Interviewer: The target is Ribonuclease P/MRP protein subunit POP5, from Amniota.

Target sequence: MVRFKHRYLLCEVVSDDPRCRLSLEDRVLGCLVRDTIARVHGTFGAAACSIGFAVRYLNAYTGVVLLRCRKEFYRLVWSALPFITCLENKGQRYPCFLNTLHVGGTIRTCQKFLIQYNRRQLLILLQNCTDEGEREAIQKSVTRSCFLEEESAGEELSDSGGEEAAGAME

Starting binder: NMFFIRMINNLERLISALENSPEEAPEGEDRVIRFKKLFLDRVRRMYSSGNESYEAVVELGERLLREHQSQ

Here is the predicted structure of the unmutated complex.
């Protein structure tokens, strides 16, 4: 990369209340992250981090989030994330935190990690399953999850070089 | 409770990653790391004592963040 390099923070919004994810939107999360950066690193740090910052992907169903940051400032963003302890939207407040799963240089490497992570999580469900029929269904789901992730990958990751380079959706 | 365990693990991984990174740390990061270690210590003590109040964690996080900002 000759000009403008990014880092991507692959995160999961973890909450004990499933209603939390109903309040999860690009704008809400983006504002929360920027505000938290300002509180942790001051207005100068927030201004520096805002250059090139974006919520590049958000799936409210799974809680998976991809944050784009400039290479120079990603540690400031990353170090601020644990200060997020709740999500507030429209007067509703839900305890939560952002679990950073992976820091990648490209969306593609983050997608590869997410596929492996999803596979591992589904295998943990198999270990906790006592029903023989349910176990087999879970194994089929793990296999199909890889294919469904392939569809998601095509959506976000096969990218969309336009996302990072010329003509990007930035 | 999985929420507290995952939160503790997340804090531990972040602190380790920041401290062990070969990249030059931004100015002020050591203050942030100290804050995280304090927050981690307090969450661990809450969990080990059986206090799993999510509201207490949120209040603790907010209190420590305000203290950080006032410096």
């Amino acid at each position: 990369m000759v000009r403008f390099k990014h880092r991507y923070l692959l995160c999961e919004v973890v909450s004990d209340d499933p209603r939390c994810r109903l309040s999860l939107e690009d704008r809400v999360l983006g504002c929360l992250v920027r505000d938290t950066i300002a509180r942790v690193h001051g207005t100068f740090g927030a201004a520096a981090c805002s250059i090139g910052f974006a919520v590049r992907y958000l799936n409210a169903y799974t809680g998976v989030v991809l944050l784009r940051c400039r290479k120079e400032f990603y540690r400031l963003v990353w170090s601020a994330l644990p200060f997020i302890t709740c999500l507030e939207n429209k007067g509703q407040r839900y305890p939560c935190f952002l679990n950073t799963l992976h820091v990648g240089g490209t969306i593609r490497t983050c997608q590869k990690f997410l596929i492996q992570y999803n596979r591992r999580q589904l295998l943990i469900l198999l270990q906790n399953c006592t029903d023989e029929g349910e176990r087999e269904a879970i194994q089929k789901s793990v296999t199909r999850s890889c294919f469904l992730e392939e569809e998601s990958a095509g959506e976000e990751l096969s990218d969309s070089g336009g996302e990072e380079a010329a003509g990007a959706m930035e | 409770n999985m929420f507290f365990i995952r939160m503790i693990n997340n804090l531990e991984r972040l602190i380790s990653a920041l401290e062990n990174s070969p990249e030059e740390a931004p100015e002020g990061e050591d203050r942030v790391i100290r804050f995280k270690k304090l927050f981690l210590d307090r969450v661990r003590r809450m969990y080990s004592s059986g206090n799993e109040s999510y509201e207490a964690v949120v209040e603790l996080g907010e209190r420590l963040l305000r203290e950080h900002q006032s410096q």

Designer: The structures and binding effects here may be plausible, but all are computed, not measured.

Interviewer: The first round is F39I, in the binder's second helix, where Phe39 grazes the target's Pro82 and Thr85. Tell me if it compromises binding.

Designer: Yes, predicted binding is severely compromised, and no reliable pose emerges. Such light contacts hardly explain that, though the ring may support the binder's own fold. The starting design remains the incumbent.

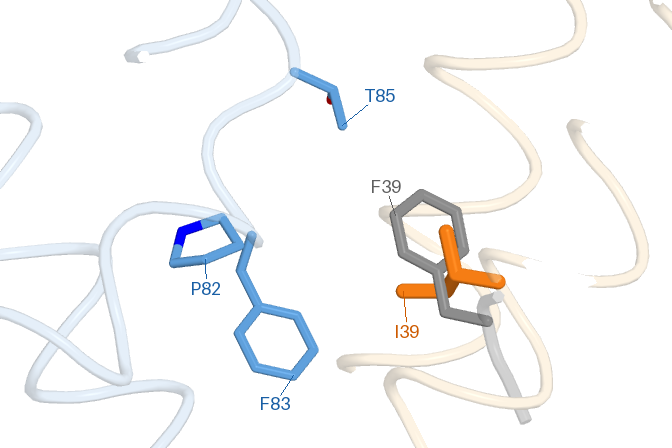
F39I near the target's Pro82, Phe83 and Thr85, with the old side chain gray, the new one orange and target residues blue. These views use one predicted model apiece and draw its polar contacts as dashes; the description keeps to bonds found in a majority of the models.

Interviewer: In the binder's first helix, Phe3 rests against the target's Val14, Cys96 and Phe97. What's the binding outcome of F3L?

Designer: A predicted reduction, with the binder's placement now uncertain. Leucine is still hydrophobic, but probably covers this patch less well than a broad, flat ring.

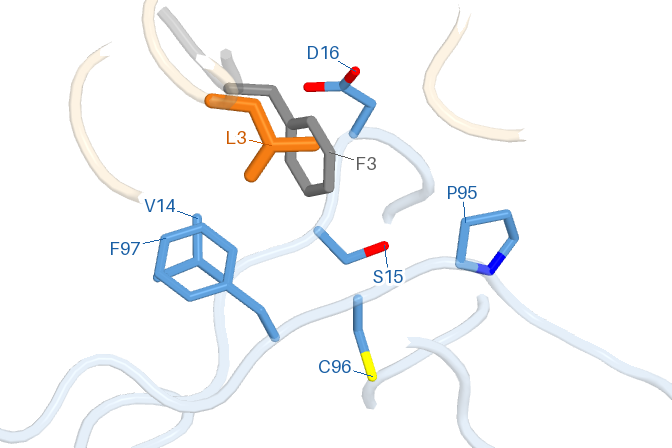
F3L with the target's Val14, Cys96, Phe97 and their neighbours.

Interviewer: Val58, in the binder's third helix, touches the target's Thr85, Cys86 and Pro95. What happens to binding in the V58I variant?

Designer: It likely goes up a great deal. Ile58 keeps those partners, and the binder's Phe3 now reaches the target's Asp16. The extra carbon presumably fills the space more snugly while preserving valine's branched shape. This becomes the incumbent.

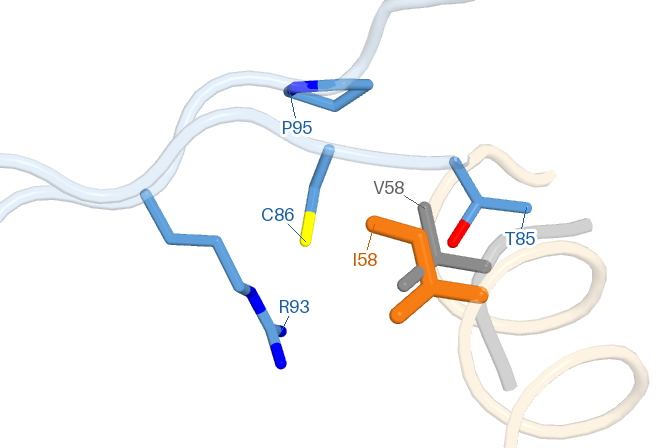
V58I beside the target's Thr85, Cys86, Arg93 and Pro95.

Interviewer: Gly61, in the same helix, has no lasting target contact. Does the G61A variant bind more tightly than the incumbent?

Designer: Yes, it's predicted to bind more tightly. Ala61 only brushes the target's Thr85, so the benefit may owe more to alanine stabilizing a helix better than flexible glycine. G61A is carried forward.

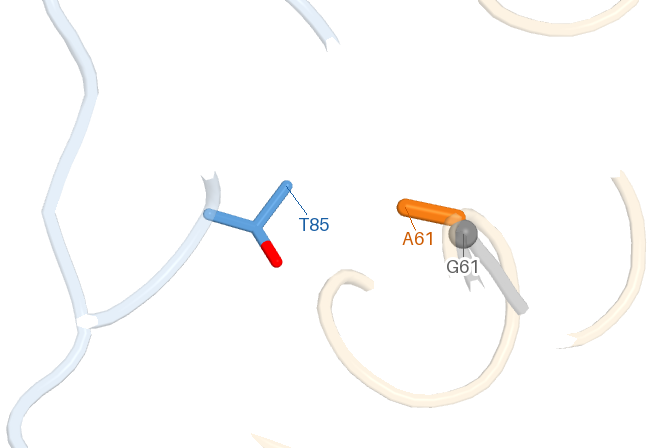
G61A next to the target's Thr85.

Interviewer: The binder's Arg6, in the first helix, forms a salt bridge with the target's Glu12, hydrogen-bonds to Tyr117 and touches Val14 and Phe97. Tell me if R6E compromises binding.

Designer: Yes, badly, in the prediction. Glu6 retains only the Phe97 contact, and the binder's Phe3 slips off the target's Asp16 and Pro95. Reversing the charge probably turns attraction to Glu12 into repulsion.

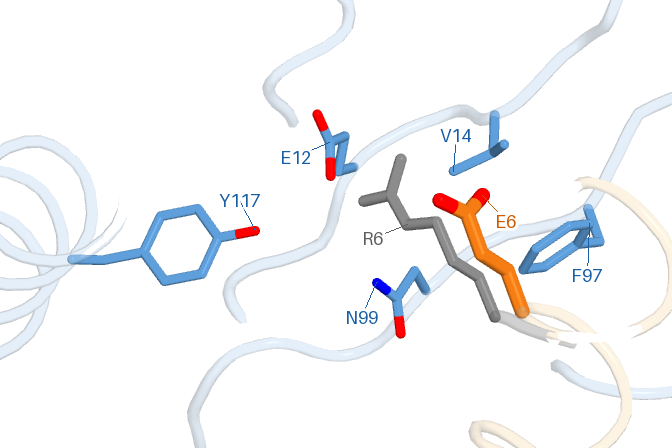
R6E with the target's Glu12, Val14, Phe97, Asn99 and Tyr117.

Interviewer: The binder's Ala17, in the first helix, sits against the target's Trp78, and its loop residue Glu24 against the target's Arg75. What's the outcome of A17V with E24A?

Designer: A large predicted reduction, with no dependable pose. Valine might crowd the tryptophan, or removing an acid near the arginine might hurt. Since they change together, neither can be singled out.

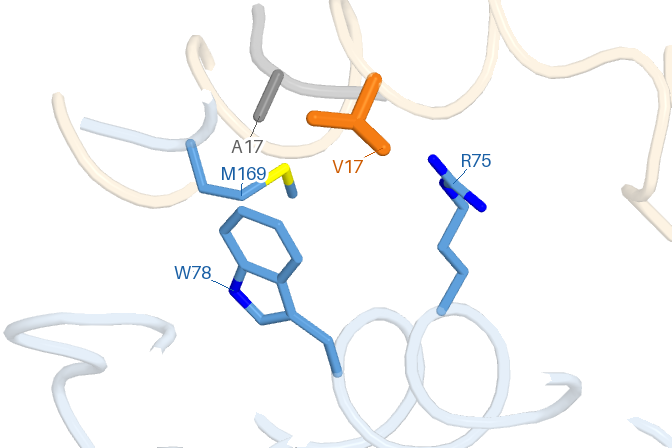
A17V near the target's Arg75, Trp78 and Met169.

Interviewer: Asn1, at the binder's tip, just skims the target's Asp16. What happens to binding in the N1K variant?

Designer: It likely falls sharply, and the binder has no clear placement. Lysine near an aspartate sounds favorable, so the contacts don't explain this.

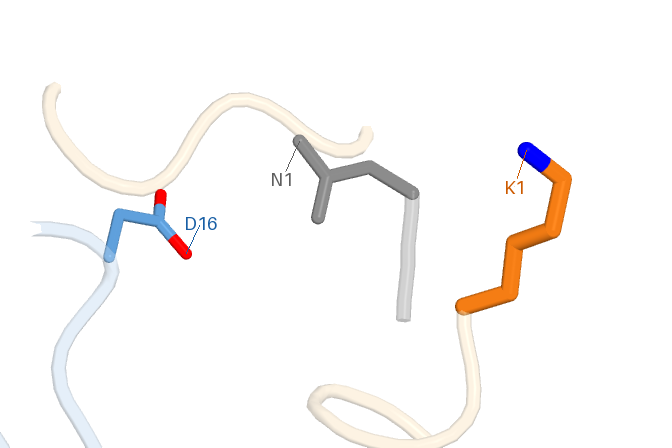
N1K beside the target's Asp16.

Interviewer: Leu65, in the binder's third helix, lies against the target's Arg39 and Phe83. Does the L65I variant bind more tightly than the incumbent?

Designer: No, predicted binding is essentially unchanged. Ile65 keeps both partners, as suits a similarly sized hydrophobe. The binder's Gln69 loses its hydrogen bond to the target's Arg39, while the binder's Arg66 moves away from that like charge, perhaps compensating. Leucine stays.

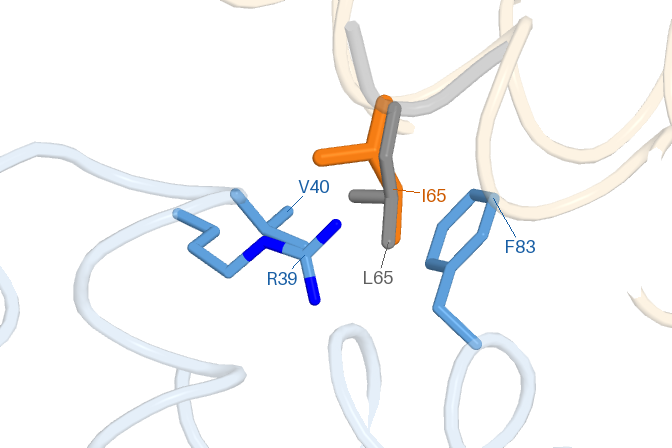
L65I with the target's Arg39, Val40 and Phe83.

Interviewer: Glu29, in the binder's second helix, makes a salt bridge with the target's Arg75. Tell me if E29S compromises binding.

Designer: Yes, the predicted loss is large, and no convincing pose remains. Serine is short and neutral, so it probably cannot replace a charge pair that anchors this region.

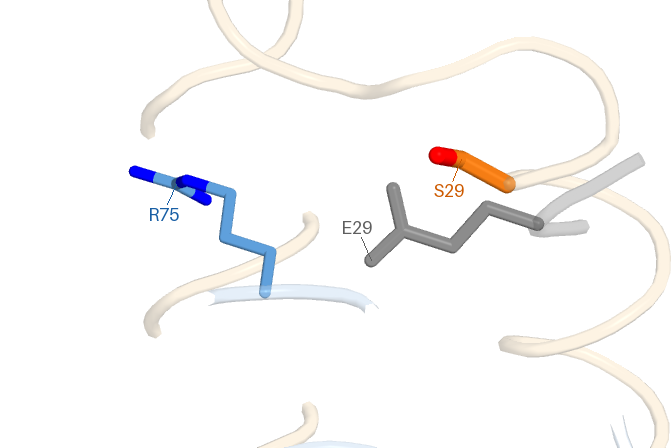
E29S near the target's Arg75.

Interviewer: The binder's loop residue Ala25 makes only glancing contact with that same Arg75. What's the binding outcome of A25H?

Designer: A steep predicted reduction. His25 and the binder's Ser21 both gain side-chain hydrogen bonds to Arg75, but the binder's Phe3 loses the target's Ser15, Asp16 and Pro95. The bulkier residue may shift the whole binder, improving one end at the other's expense.

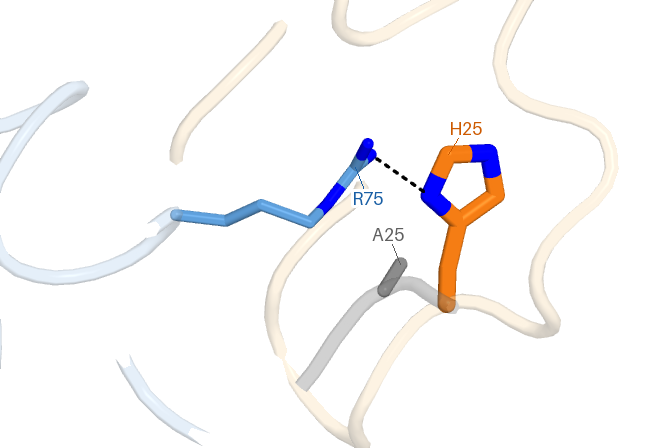
A25H beside the target's Arg75.

Interviewer: Gln69, late in the binder's third helix, leans on the target's Arg39 and hydrogen-bonds to it. What happens to binding in the Q69R variant?

Designer: It likely drops a long way, with no trustworthy pose. That hydrogen bond disappears without penalty in L65I, so repulsion between the arginines seems the better explanation.

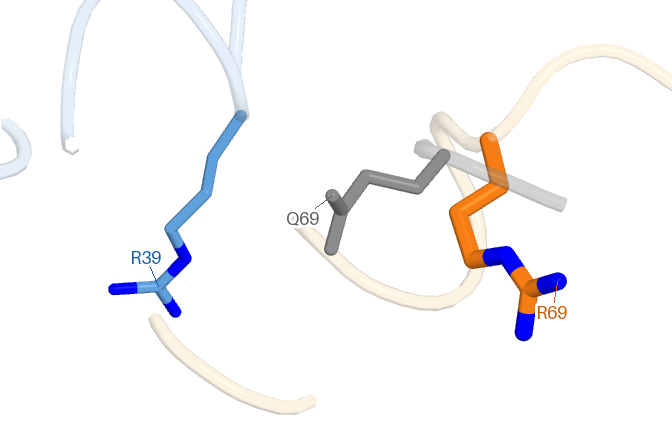
Q69R next to the target's Arg39.

Interviewer: Next come L18F and K36S. The binder's Leu18, in the first helix, touches the target's Arg75 and bonds to it through the backbone. Lys36, in the second helix, contacts the target's Ser79, Pro82 and Phe83, hydrogen-bonding to Ser79's backbone. Does this variant bind more tightly than the incumbent?

Designer: Yes, modelled binding is tighter. Phe18 spreads across the target's Arg75, Trp78 and Ser79, while Ser36 only grazes Ser79 and Phe83. The binder's Glu23 also gains a hydrogen bond to the target's Tyr74. The ring may fill room the lysine vacates, but credit belongs to the pair, and both join the incumbent.

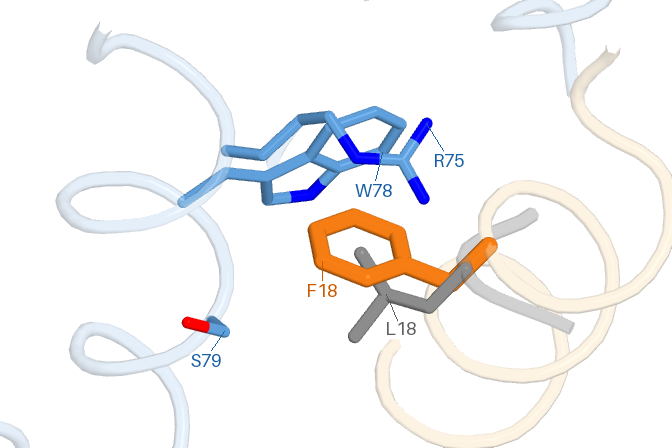
L18F with the target's Arg75, Trp78 and Ser79.

Interviewer: Glu55, in the binder's third helix, lightly touches the target's Arg93. Tell me if E55I compromises binding.

Designer: Yes, it's predicted to weaken. Ile55 finds no steady partner, and the binder's Arg6 and Asn10 lose contact with the target's Phe97. The acid may offer a loose attraction to Arg93 that a hydrophobe cannot.

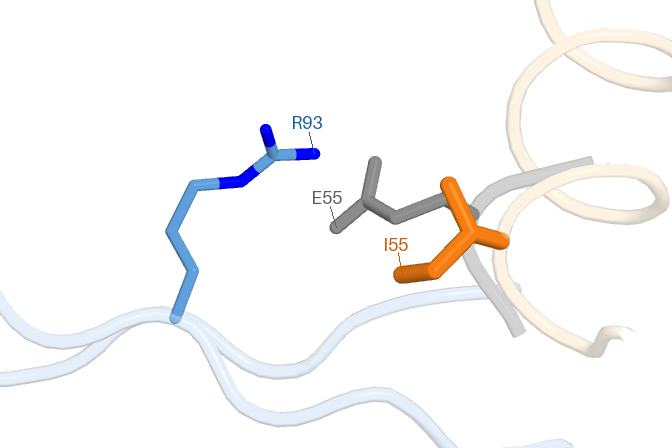
E55I near the target's Arg93.

Interviewer: Its neighbour Tyr54 rests on the target's Asp16 and Pro95, with a hydrogen bond to Asp16. What's the binding outcome of Y54H?

Designer: No meaningful shift is predicted. His54 preserves those interactions, suggesting that either polar ring can do the job. The incumbent keeps tyrosine.

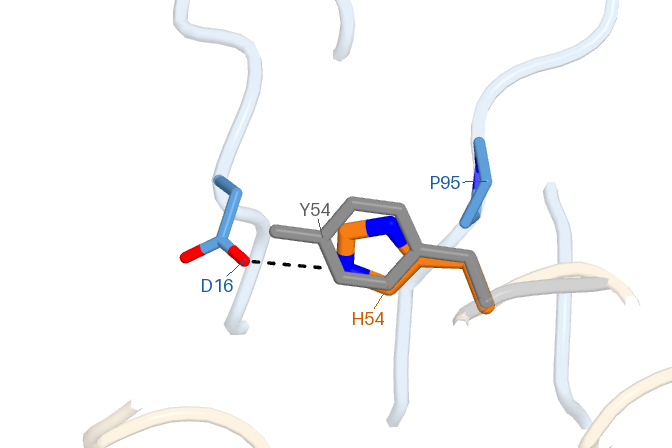
Y54H beside the target's Asp16 and Pro95.

Interviewer: The binder's loop residue Pro26 meets the target's Arg75 and Leu76, and Val57, in the third helix, brushes the target's Thr85. What happens to binding with P26W and V57S together?

Designer: It likely goes down. Trp26 keeps proline's partners and adds the target's His41, Ser57 has no stable contact, and the binder's Phe3 loses the target's Cys96. A looser loop or a less well packed helix could be responsible; this round can't separate them.

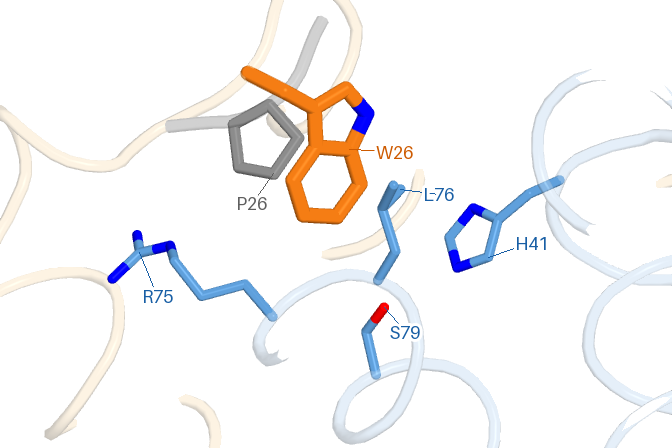
P26W with the target's His41, Arg75, Leu76 and Ser79.

Interviewer: Arg13, in the binder's first helix, hydrogen-bonds to the target's Asn99 and the backbone of Thr100. Does the R13T variant bind more tightly than the incumbent?

Designer: No, computed binding is about the same. Thr13 gives up those bonds and touches the target's Met169 instead. Either they contribute little or the new contact offsets them. Arginine is retained.

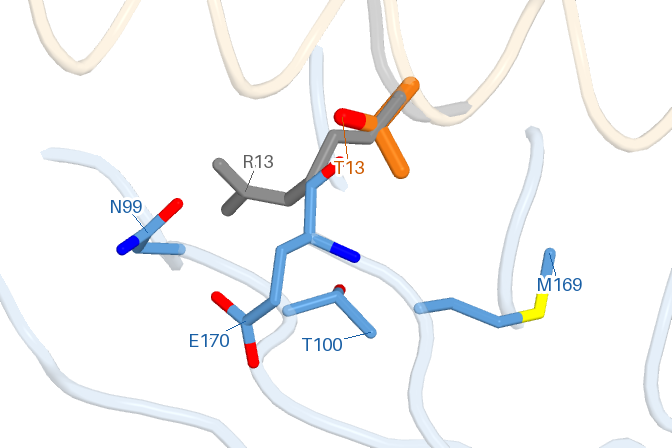
R13T near the target's Asn99, Thr100, Met169 and Glu170.

Interviewer: Back to the binder's Leu65, against the target's Arg39 and Phe83. Tell me if L65W compromises binding.

Designer: Yes, heavily, by prediction. Trp65 keeps Arg39 but trades Phe83 for the target's Val40. Along the helix, the binder's Tyr54, Ile58 and Ala61 lose packing against the target's Asp16, Cys86 and Thr85, respectively. The large ring probably wedges the helix away.

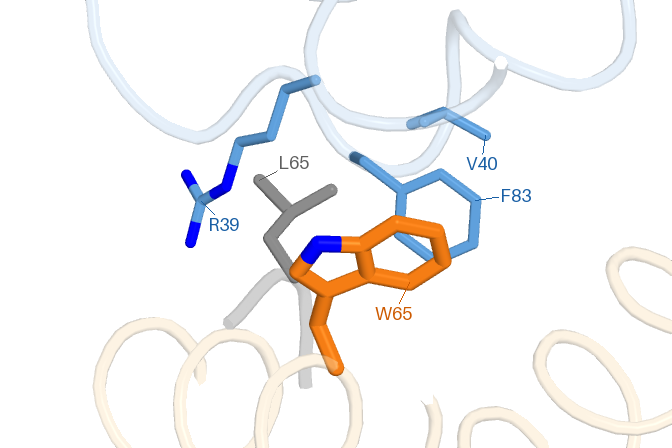
L65W with the target's Arg39, Val40 and Phe83.

Interviewer: And at that same leucine, what's the binding outcome of L65M?

Designer: No meaningful predicted shift. Met65 holds the target's Arg39 and Phe83 and adds Val40, while the binder's Gln69 loses its hydrogen bond to Arg39. The site seems to accept medium-sized hydrophobes about equally, and leucine stays.

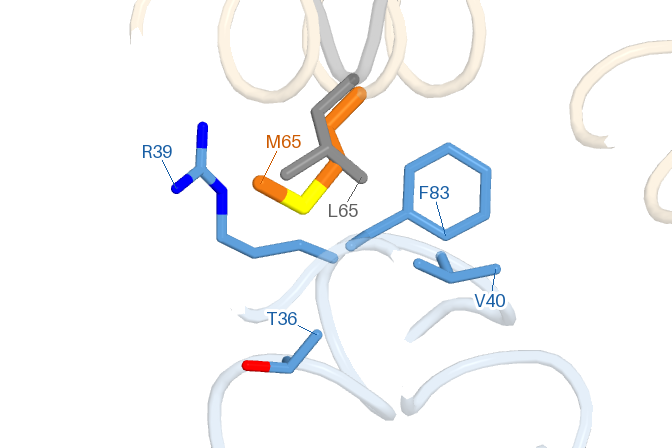
L65M beside the target's Thr36, Arg39, Val40 and Phe83.

Interviewer: Which design comes out best overall?

Designer: The one carrying V58I, G61A, L18F and K36S. It has a confidently modelled interface and is predicted to bind far better than the start.

Final binder: NMFFIRMINNLERLISAFENSPEEAPEGEDRVIRFSKLFLDRVRRMYSSGNESYEAVIELAERLLREHQSQ

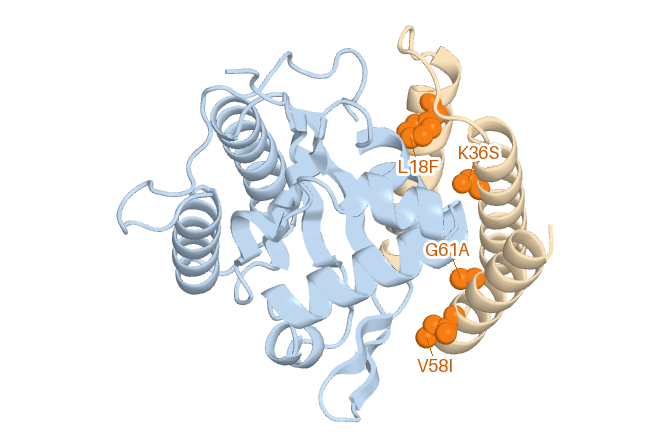
The whole final complex, with the target pale blue, the binder pale orange and side chains that differ from the start as orange spheres.

Interviewer: So what does this target want from a binder?

Designer: The predictions favor close-fitting hydrophobic side chains: Phe3 on the target's Val14, Cys96 and Phe97, Ile58 on its Thr85, Cys86 and Pro95, and leucine, isoleucine or methionine at binder position 65. They also favor the binder's Ala61, its Phe39, and Phe18 paired with Ser36. Asn10, never varied, bonds to the target's backbone at Leu98 and Thr100.

For polar positions, they favor Glu29 facing the target's Arg75, Glu55 near its Arg93, and tyrosine or histidine at 54 by its Asp16. Arginine beats glutamate at binder position 6, although its salt bridge is absent from the final model.

They argue against placing like charges beside the target's Glu12 or Arg39, and against the binder's Lys1, His25 or Trp65. Above all, they favor keeping the whole binder seated, since a new local contact can come with losses elsewhere.